# Side-chain substitutions in a minibinder against a bacterial stress responsive protein

The site on this stress responsive protein from Pseudomonadota posed a mixed chemical problem. A binder had to cover helices bearing both charged and nonpolar side chains, while also reaching a hydrophobic patch on the neighbouring strands. The structures and binding outcomes described here were all computed, and none was measured.

Target sequence: MILHIVLFTFKDGYSWQSPAALTAEAKSKDHPSHIQEIIAWMTGRNISDRDIAADFAVAGVFTDQAALQRYRVDPDHHVGATLWAKIATWQIIDIDLSADSCGVEGFHALMAVDSDSQD

Starting minibinder, 78 residues: QRRRMRELTEREEILLDLISDALAYLYENDGYDFSSESLWAEMKRVAEEAGKERYVPGSLEEAERAVEELWRELSEWL

A model of the two together, with the target as the first chain:
Amino acid sequence: MILHIVLFTFKDGYSWQSPAALTAEAKSKDHPSHIQEIIAWMTGRNISDRDIAADFAVAGVFTDQAALQRYRVDPDHHVGATLWAKIATWQIIDIDLSADSCGVEGFHALMAVDSDSQD
Amino acid sequence: QRRRMRELTEREEILLDLISDALAYLYENDGYDFSSESLWAEMKRVAEEAGKERYVPGSLEEAERAVEELWRELSEWL
Repeated sequence: MILHIVLFTFKDGYSWQSPAALTAEAKSKDHPSHIQEIIAWMTGRNISDRDIAADFAVAGVFTDQAALQRYRVDPDHHVGATLWAKIATWQIIDIDLSADSCGVEGFHALMAVDSDSQD
Repeated sequence: QRRRMRELTEREEILLDLISDALAYLYENDGYDFSSESLWAEMKRVAEEAGKERYVPGSLEEAERAVEELWRELSEWL
């Protein structure tokens, strides 16, 4: 499985006060409703006050590189990518979750904690 | 050193802005189910308000090609 993470940083003149930023965020949150390749998904705004912090993060889990490539060329992703490209720059990282150097046990525990544990 | 998305020309940046603004409007009002014709029409409306009509593709086919090229570029970097 591949973990795809994107960190967005606003260009000069854009912020969470910008309507364009709210629209881009909303489209990012909506991707799982339209893109079948997405196994798991999260978005979030930065809360750090450090100068090196990004402004927004997206993380998605995909079966493999082929699924991630189908996601990249999906028409719904094109819309989101275009909205973000106007207002932000970004950095990406793709992580092979099956690699021996990858520690996923703690991450799964955080995401899955208590969804149905009181059965 | 890592490769980075190429810098866009001024014309390409203006076109990106027009497409993005048109998509924002269509997404907010029509959702994800819009046509190339409605996108091109909205690009023209946005450009008229901004005084940038000269940057809008002059035909539907030219608009479709411009949007497809932008999306191809973005899919390589995002």

The binder's first helix lay against the target's helices, and its third helix and C-terminus reached toward the strands. Each step was made on the best design so far, called the parent, and compared with it.

1. Asp21→Ala and Tyr32→Phe were made together. Asp21, in the first helix, formed a salt bridge with target Lys86, while Tyr32, in a loop, grazed target Asp76. By the model's reckoning, the variant was a far weaker binder than the parent. It could not be placed reliably on the target. Losing the salt bridge was a plausible cause, though neither substitution was isolated.

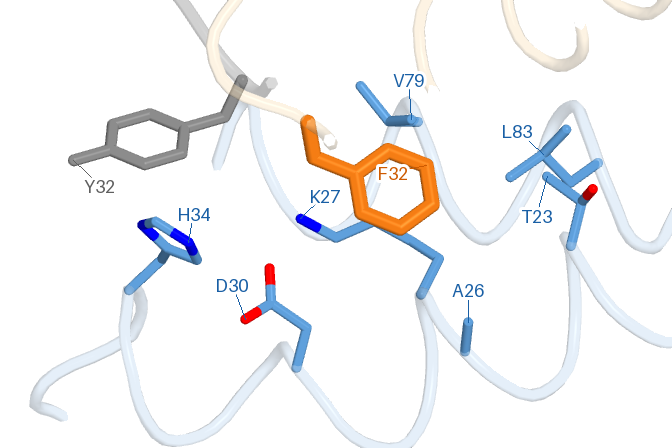
Tyr32→Phe near target Lys27, Asp30 and His34, with the old side chain gray, the new one orange and target residues blue. The close-ups each come from a single predicted structure, whose polar contacts are dashed; the text goes by what most predictions agree on, which may be fewer bonds.

2. Ser20→Val replaced a first-helix serine that hydrogen-bonded to the backbone of target Thr82 and packed against Thr82 and Lys86. According to the structural model, binding fell sharply. No trustworthy pose emerged, perhaps because valine has no hydroxyl and needs more room.

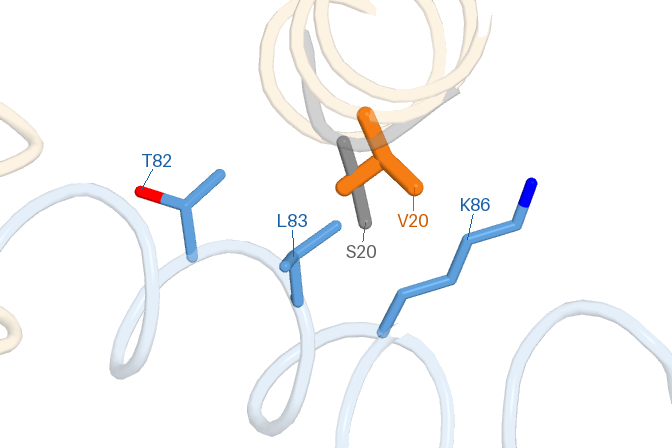
Ser20→Val beside target Thr82, Leu83 and Lys86.

3. Asp21→Val was paired with Phe34→Leu, changing the partner of target Lys86 and a loop residue resting on target Val79. The pair was predicted to hurt binding badly. The binder's position became uncertain. The missing carboxylate was again a suspect, but the lost ring could also have contributed.

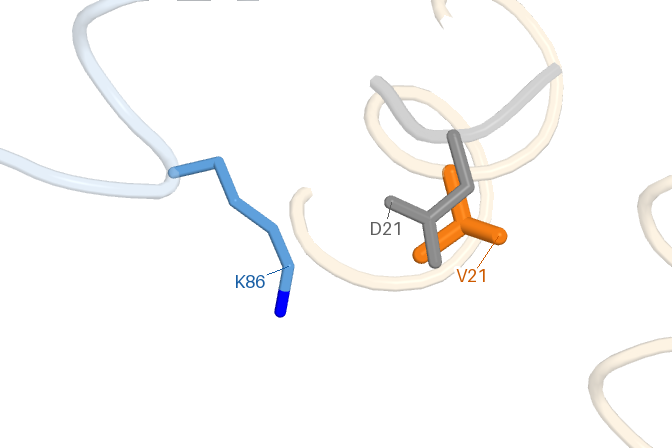
Asp21→Val beside target Lys86.

4. Leu16→Ile and Leu74→Ile came together. Leu16, in the first helix, touched target Ala85 and Lys86, and Leu74, in the third, touched target Ala81, Thr82, Ala85 and Trp90. Against the parent, the prediction came out worse. Ile16 kept its contacts, but Ile74 lost Thr82, and binder Ser20 lost its hydrogen bond. Branching near the backbone may have shifted the helices, from either position.

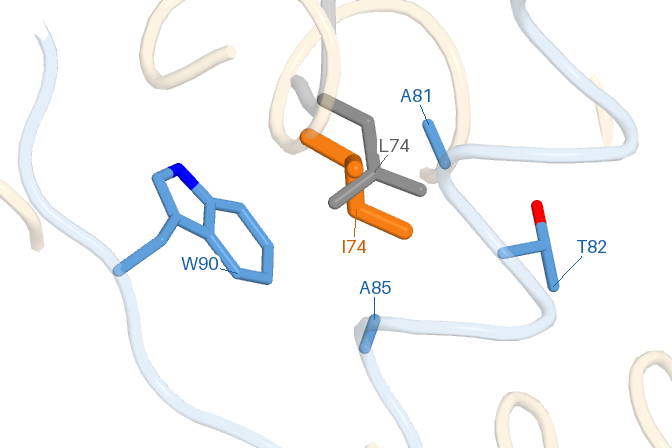
Leu74→Ile among target Ala81, Thr82, Ala85 and Trp90.

5. Leu16→Phe enlarged the side chain lying on target Ala85 and Lys86. When binding was modelled, it proved weaker. The ring additionally reached target Thr82, but binder Ile19 and Ser20 stopped packing there, and Asp17 left target Lys86. The extra bulk seemed to displace its neighbours.

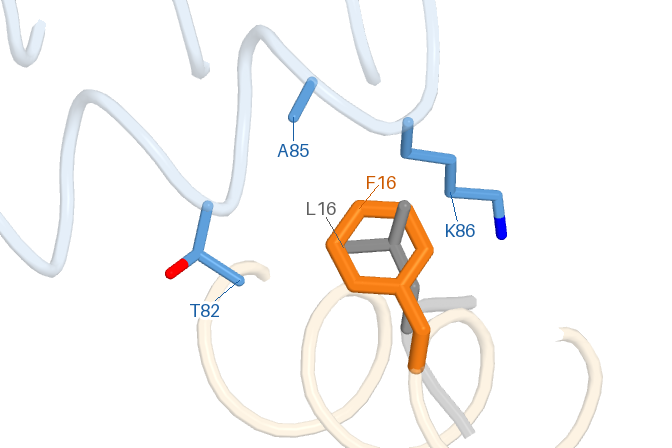
Leu16→Phe against target Thr82, Ala85 and Lys86.

6. Tyr27→His altered a first-helix residue that packed on target Lys27 and hydrogen-bonded to target Asp30. The model judged this variant a weaker binder than the parent. Histidine still touched Lys27, and binder Tyr32 took over the bond to Asp30, but binder Glu28 no longer packed on target Thr23. The smaller ring probably covered this surface less well.

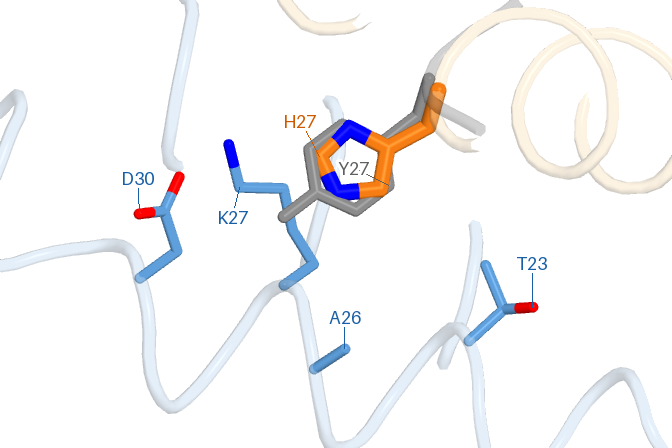
Tyr27→His near target Thr23, Ala26, Lys27 and Asp30.

7. Leu74→Lys put a charge where leucine had met target Ala81, Thr82, Ala85 and Trp90. In the structural model, binding was essentially unaffected, and the parent was retained. Lysine packed only on Ala85, while binder Tyr27 traded its bond to target Asp30 for contacts with target Thr23 and Ala26. Those gains may have offset the losses.

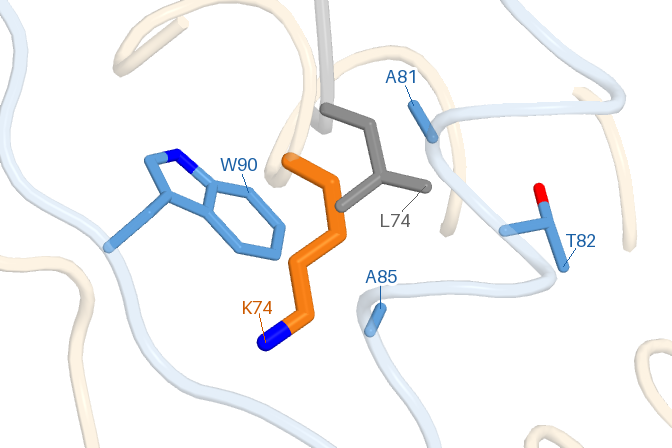
Leu74→Lys among target Ala81, Thr82, Ala85 and Trp90.

8. Asp21→Glu lengthened the acid paired with target Lys86 by one methylene. The change was computed to hurt binding severely. The salt bridge survived, but binder Ser20 lost its hydrogen bond and packing with target Thr82, and Asp17 lost Lys86. Charge alone was apparently insufficient, and aspartate's shorter reach may have kept the helix seated.

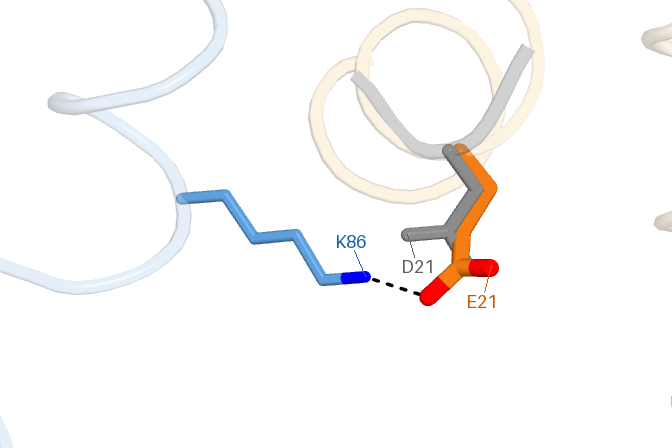
Asp21→Glu beside target Lys86.

9. Glu28→Arg was combined with Leu74→Lys. Glu28, in the first helix, packed on and hydrogen-bonded to target Thr23, while Leu74 lay by target Ala85 and Trp90. The predicted result was far worse than the parent. Arg28 kept the bond without the packing, and Lys74 made only glancing contact. Since Lys74 alone had been neutral, the charge reversal at 28, or the combination, was probably responsible.

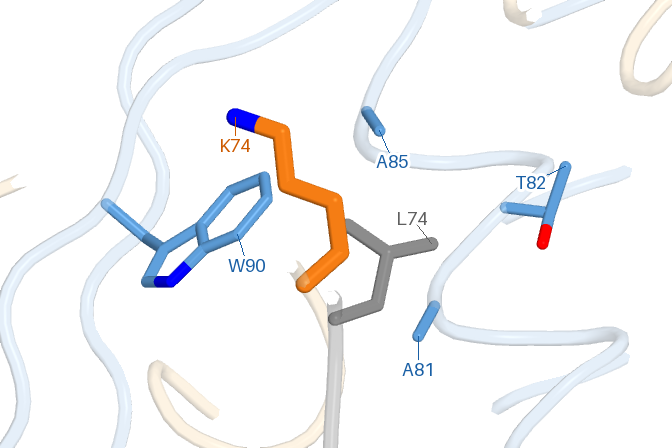
Leu74→Lys near target Ala81, Thr82, Ala85 and Trp90.

10. Ala24→Trp accompanied Leu74→Ile. Ala24, in the first helix, just brushed target Thr23 and Leu83, and Leu74 held its nonpolar patch. Evaluation of the pair predicted a large loss of binding. No dependable complex was obtained. The indole may have been too big for alanine's space, although Ile74 could have shared the blame.

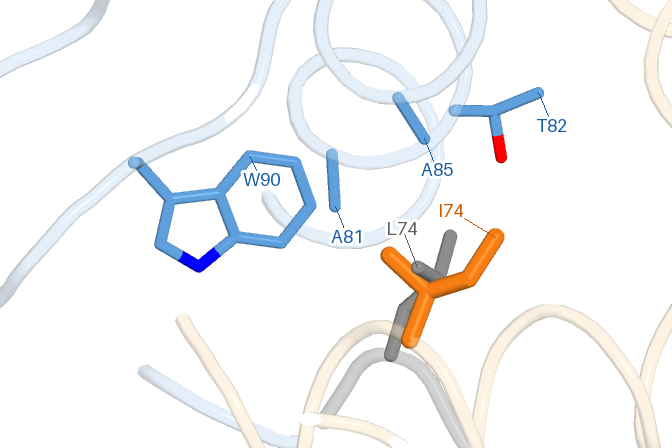
Leu74→Ile with target Ala81, Thr82, Ala85 and Trp90.

11. Tyr27→Ala removed the ring that met target Lys27 and Asp30. As the model reckoned it, this binder was weaker than the parent. Alanine made no consistent contact, and binder Glu28 again lost its packing on target Thr23, suggesting that a large side chain supported this end of the helix.

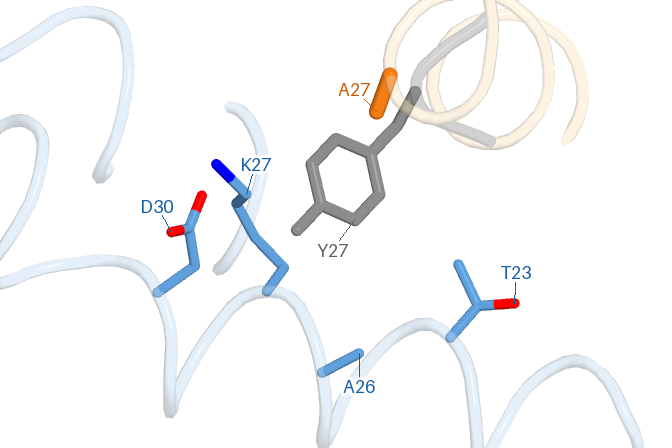
Tyr27→Ala near target Thr23, Ala26, Lys27 and Asp30.

12. Ser20→Leu replaced the serine tucked against target Thr82 and Lys86. The structural model indicated a steep drop in binding. As with valine, the pose was unresolved, pointing to a need for small size, a hydroxyl or both.

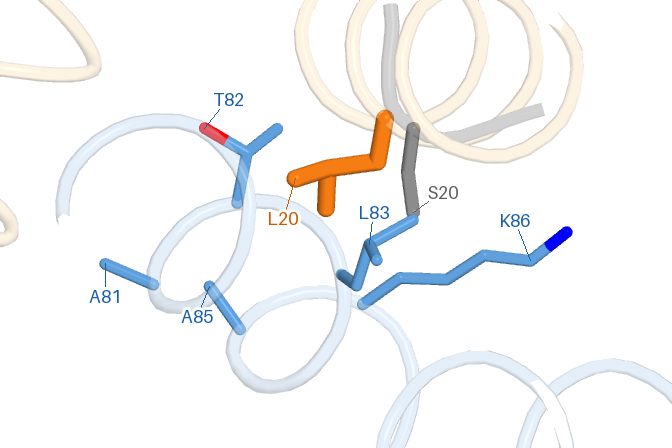
Ser20→Leu, with the variant laid onto the parent's pose, near target Thr82, Leu83 and Lys86.

13. Leu74→Phe was joined by Leu78→Ala. Leu74 lay on the patch around target Ala85, while the terminal Leu78 packed on target Val6, Phe8, His77, Ala81 and Trp90, its backbone bonding to target His4. Together they were expected to hurt binding. Phe74 kept only Ala85 and Trp90. Ala78 gained backbone bonds to target Tyr71 and His77 but packed only on Val6. Reduced nonpolar contact at either position could have explained the loss.

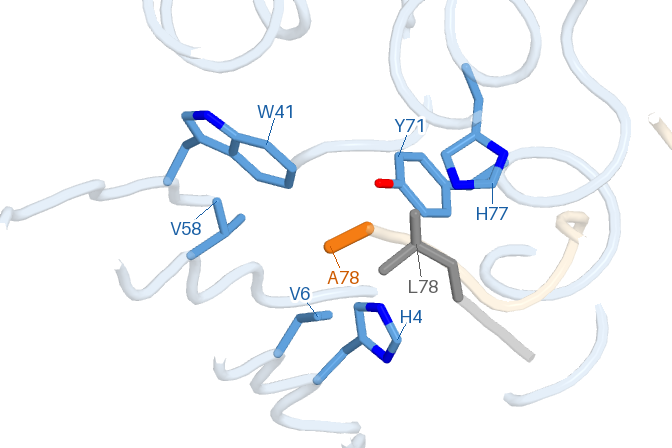
Leu78→Ala, with the parent laid onto the new pose, near target His4, Val6, Tyr71 and His77.

14. Tyr32→Asn changed the loop residue that only skimmed target Asp76. Compared with the parent, the prediction was far better, and this variant became the new parent. Asparagine hydrogen-bonded to target Lys27, Asp30 and His34 and packed on His34. Binder Tyr27 gained packing on target Ala26, although Leu78 lost its bond to target His4. A compact amide, both donor and acceptor, probably suited this cluster of mixed charges.

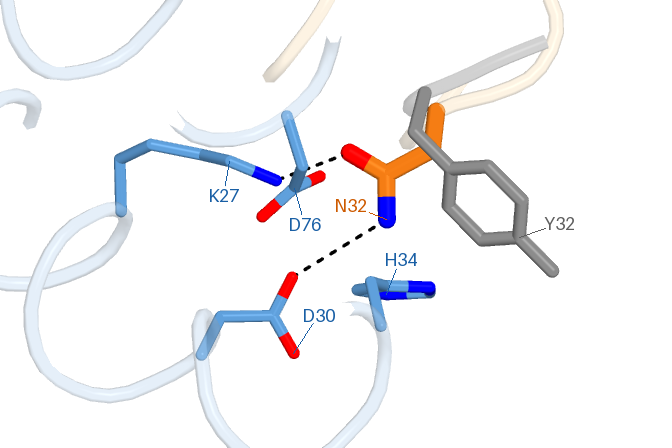
Tyr32→Asn among target Lys27, Asp30, His34 and Asp76.

15. Tyr27→Arg was made with Ser75→Gln. Tyr27 now engaged target Ala26, Lys27 and Asp30, while Ser75, in the third helix, lay loosely by target Arg72, Val73 and His78. The calculation showed binding to be greatly impaired. It gave no credible pose. Placing arginine beside Lys27 may have been unfavourable, but the two effects could not be separated.

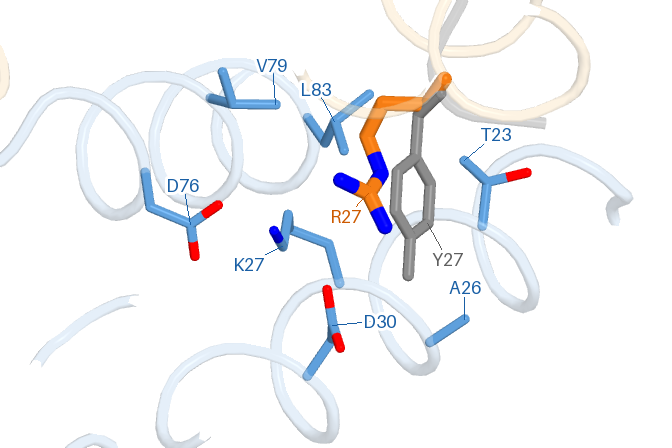
Tyr27→Arg near target Ala26, Lys27, Asp30 and Asp76.

16. Asp17→Glu and Ala24→Ser both fell in the first helix, where Asp17 packed on target Lys86 and Ala24 grazed target Thr23 and Leu83. By the model's estimate, the variant bound about as well as the parent, which was kept. Both new residues made only marginal contact, suggesting room for conservative changes here.

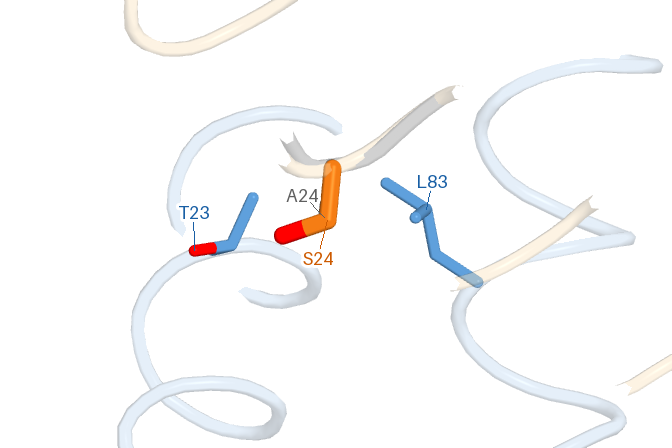
Ala24→Ser near target Thr23 and Leu83.

17. Asn32→Asp came with Leu70→Phe. Asn32 bonded to target Lys27, Asp30 and His34, and Leu70, in the third helix, scarcely reached target Thr82. According to the model, binding decreased. Asp32 formed a salt bridge with Lys27 but sat near the target's acidic Asp30 and Asp76. Phe70 packed on Thr82, while binder Asp17, Leu74 and Leu78 each lost a contact. Repulsion, crowding or both could have been at work.

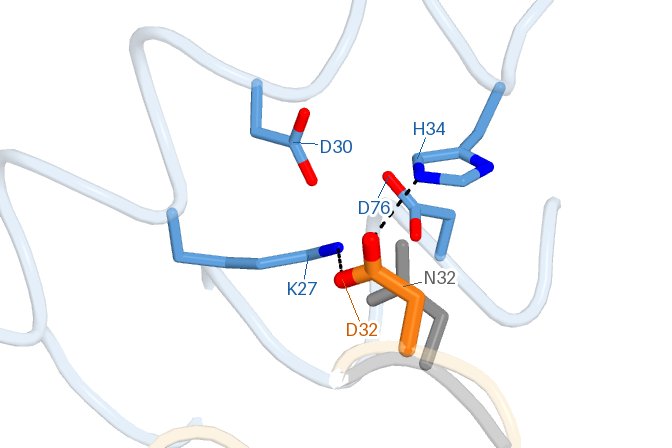
Asn32→Asp among target Lys27, Asp30, His34 and Asp76.

18. Tyr27→Trp was paired with Leu78→Met. Tyr27 hydrogen-bonded to target Ala26 and Asp30 and packed on Ala26 and Lys27, while Leu78 sat against target Val6, Phe8, His77, Ala81 and Trp90. The pair was predicted to help binding and was carried forward. Trp27 gave up those bonds but covered target Thr23, Ala26, Lys27 and Asp30. Met78 kept Phe8, Ala81 and Trp90 and restored the backbone bond to target His4, while binder Asn32 switched from Asp30 to target Asp76. Broader ring packing or a better-seated terminus may have helped, but neither was tested alone.

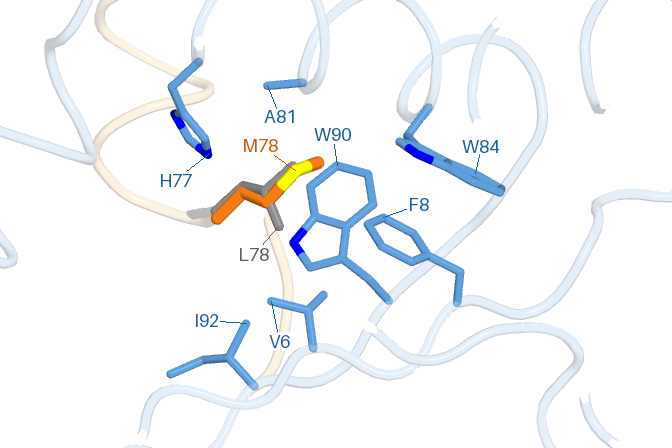
Leu78→Met near target Val6, Phe8, His77, Ala81 and Trp90.

The best design carried Tyr27→Trp, Tyr32→Asn and Leu78→Met. Its interface was modelled confidently, and its predicted binding was far better than the starting design's.

Final sequence: QRRRMRELTEREEILLDLISDALAYLWENDGNDFSSESLWAEMKRVAEEAGKERYVPGSLEEAERAVEELWRELSEWM

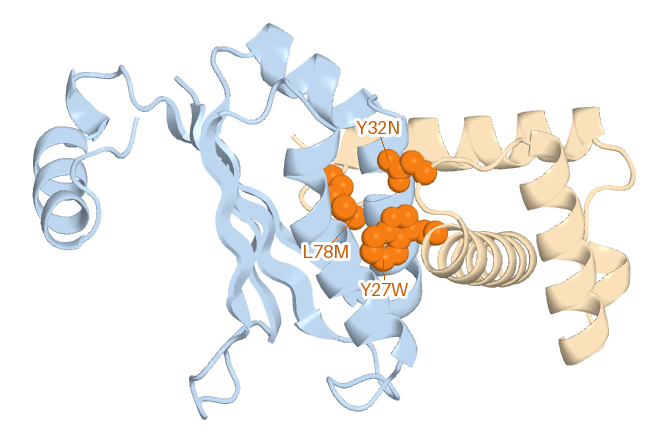
The final complex, with the target pale blue, the binder pale orange and the side chains that differ from the start as orange spheres.

For this target, the predictions favoured a close fit against its Thr82 and Lys86, with a small hydroxyl at binder position 20, a short acid at 21 and leucine at 16. They preferred a large aromatic at 27, over target Ala26 and Lys27, and a neutral amide at 32, among target Lys27, Asp30, His34 and Asp76. Position 32 gave the only gain traceable to a single substitution. With less certainty, they favoured a long nonpolar residue at 78, against target Phe8 and Trp90, while position 74 tolerated lysine.

The predictions argued against larger hydrophobic residues at binder positions 16 and 20, a longer or uncharged side chain at 21, and a smaller one at 27. Tryptophan at 24, arginine at 27 or 28 and aspartate at 32 were also disfavoured, though each was seen only alongside another substitution.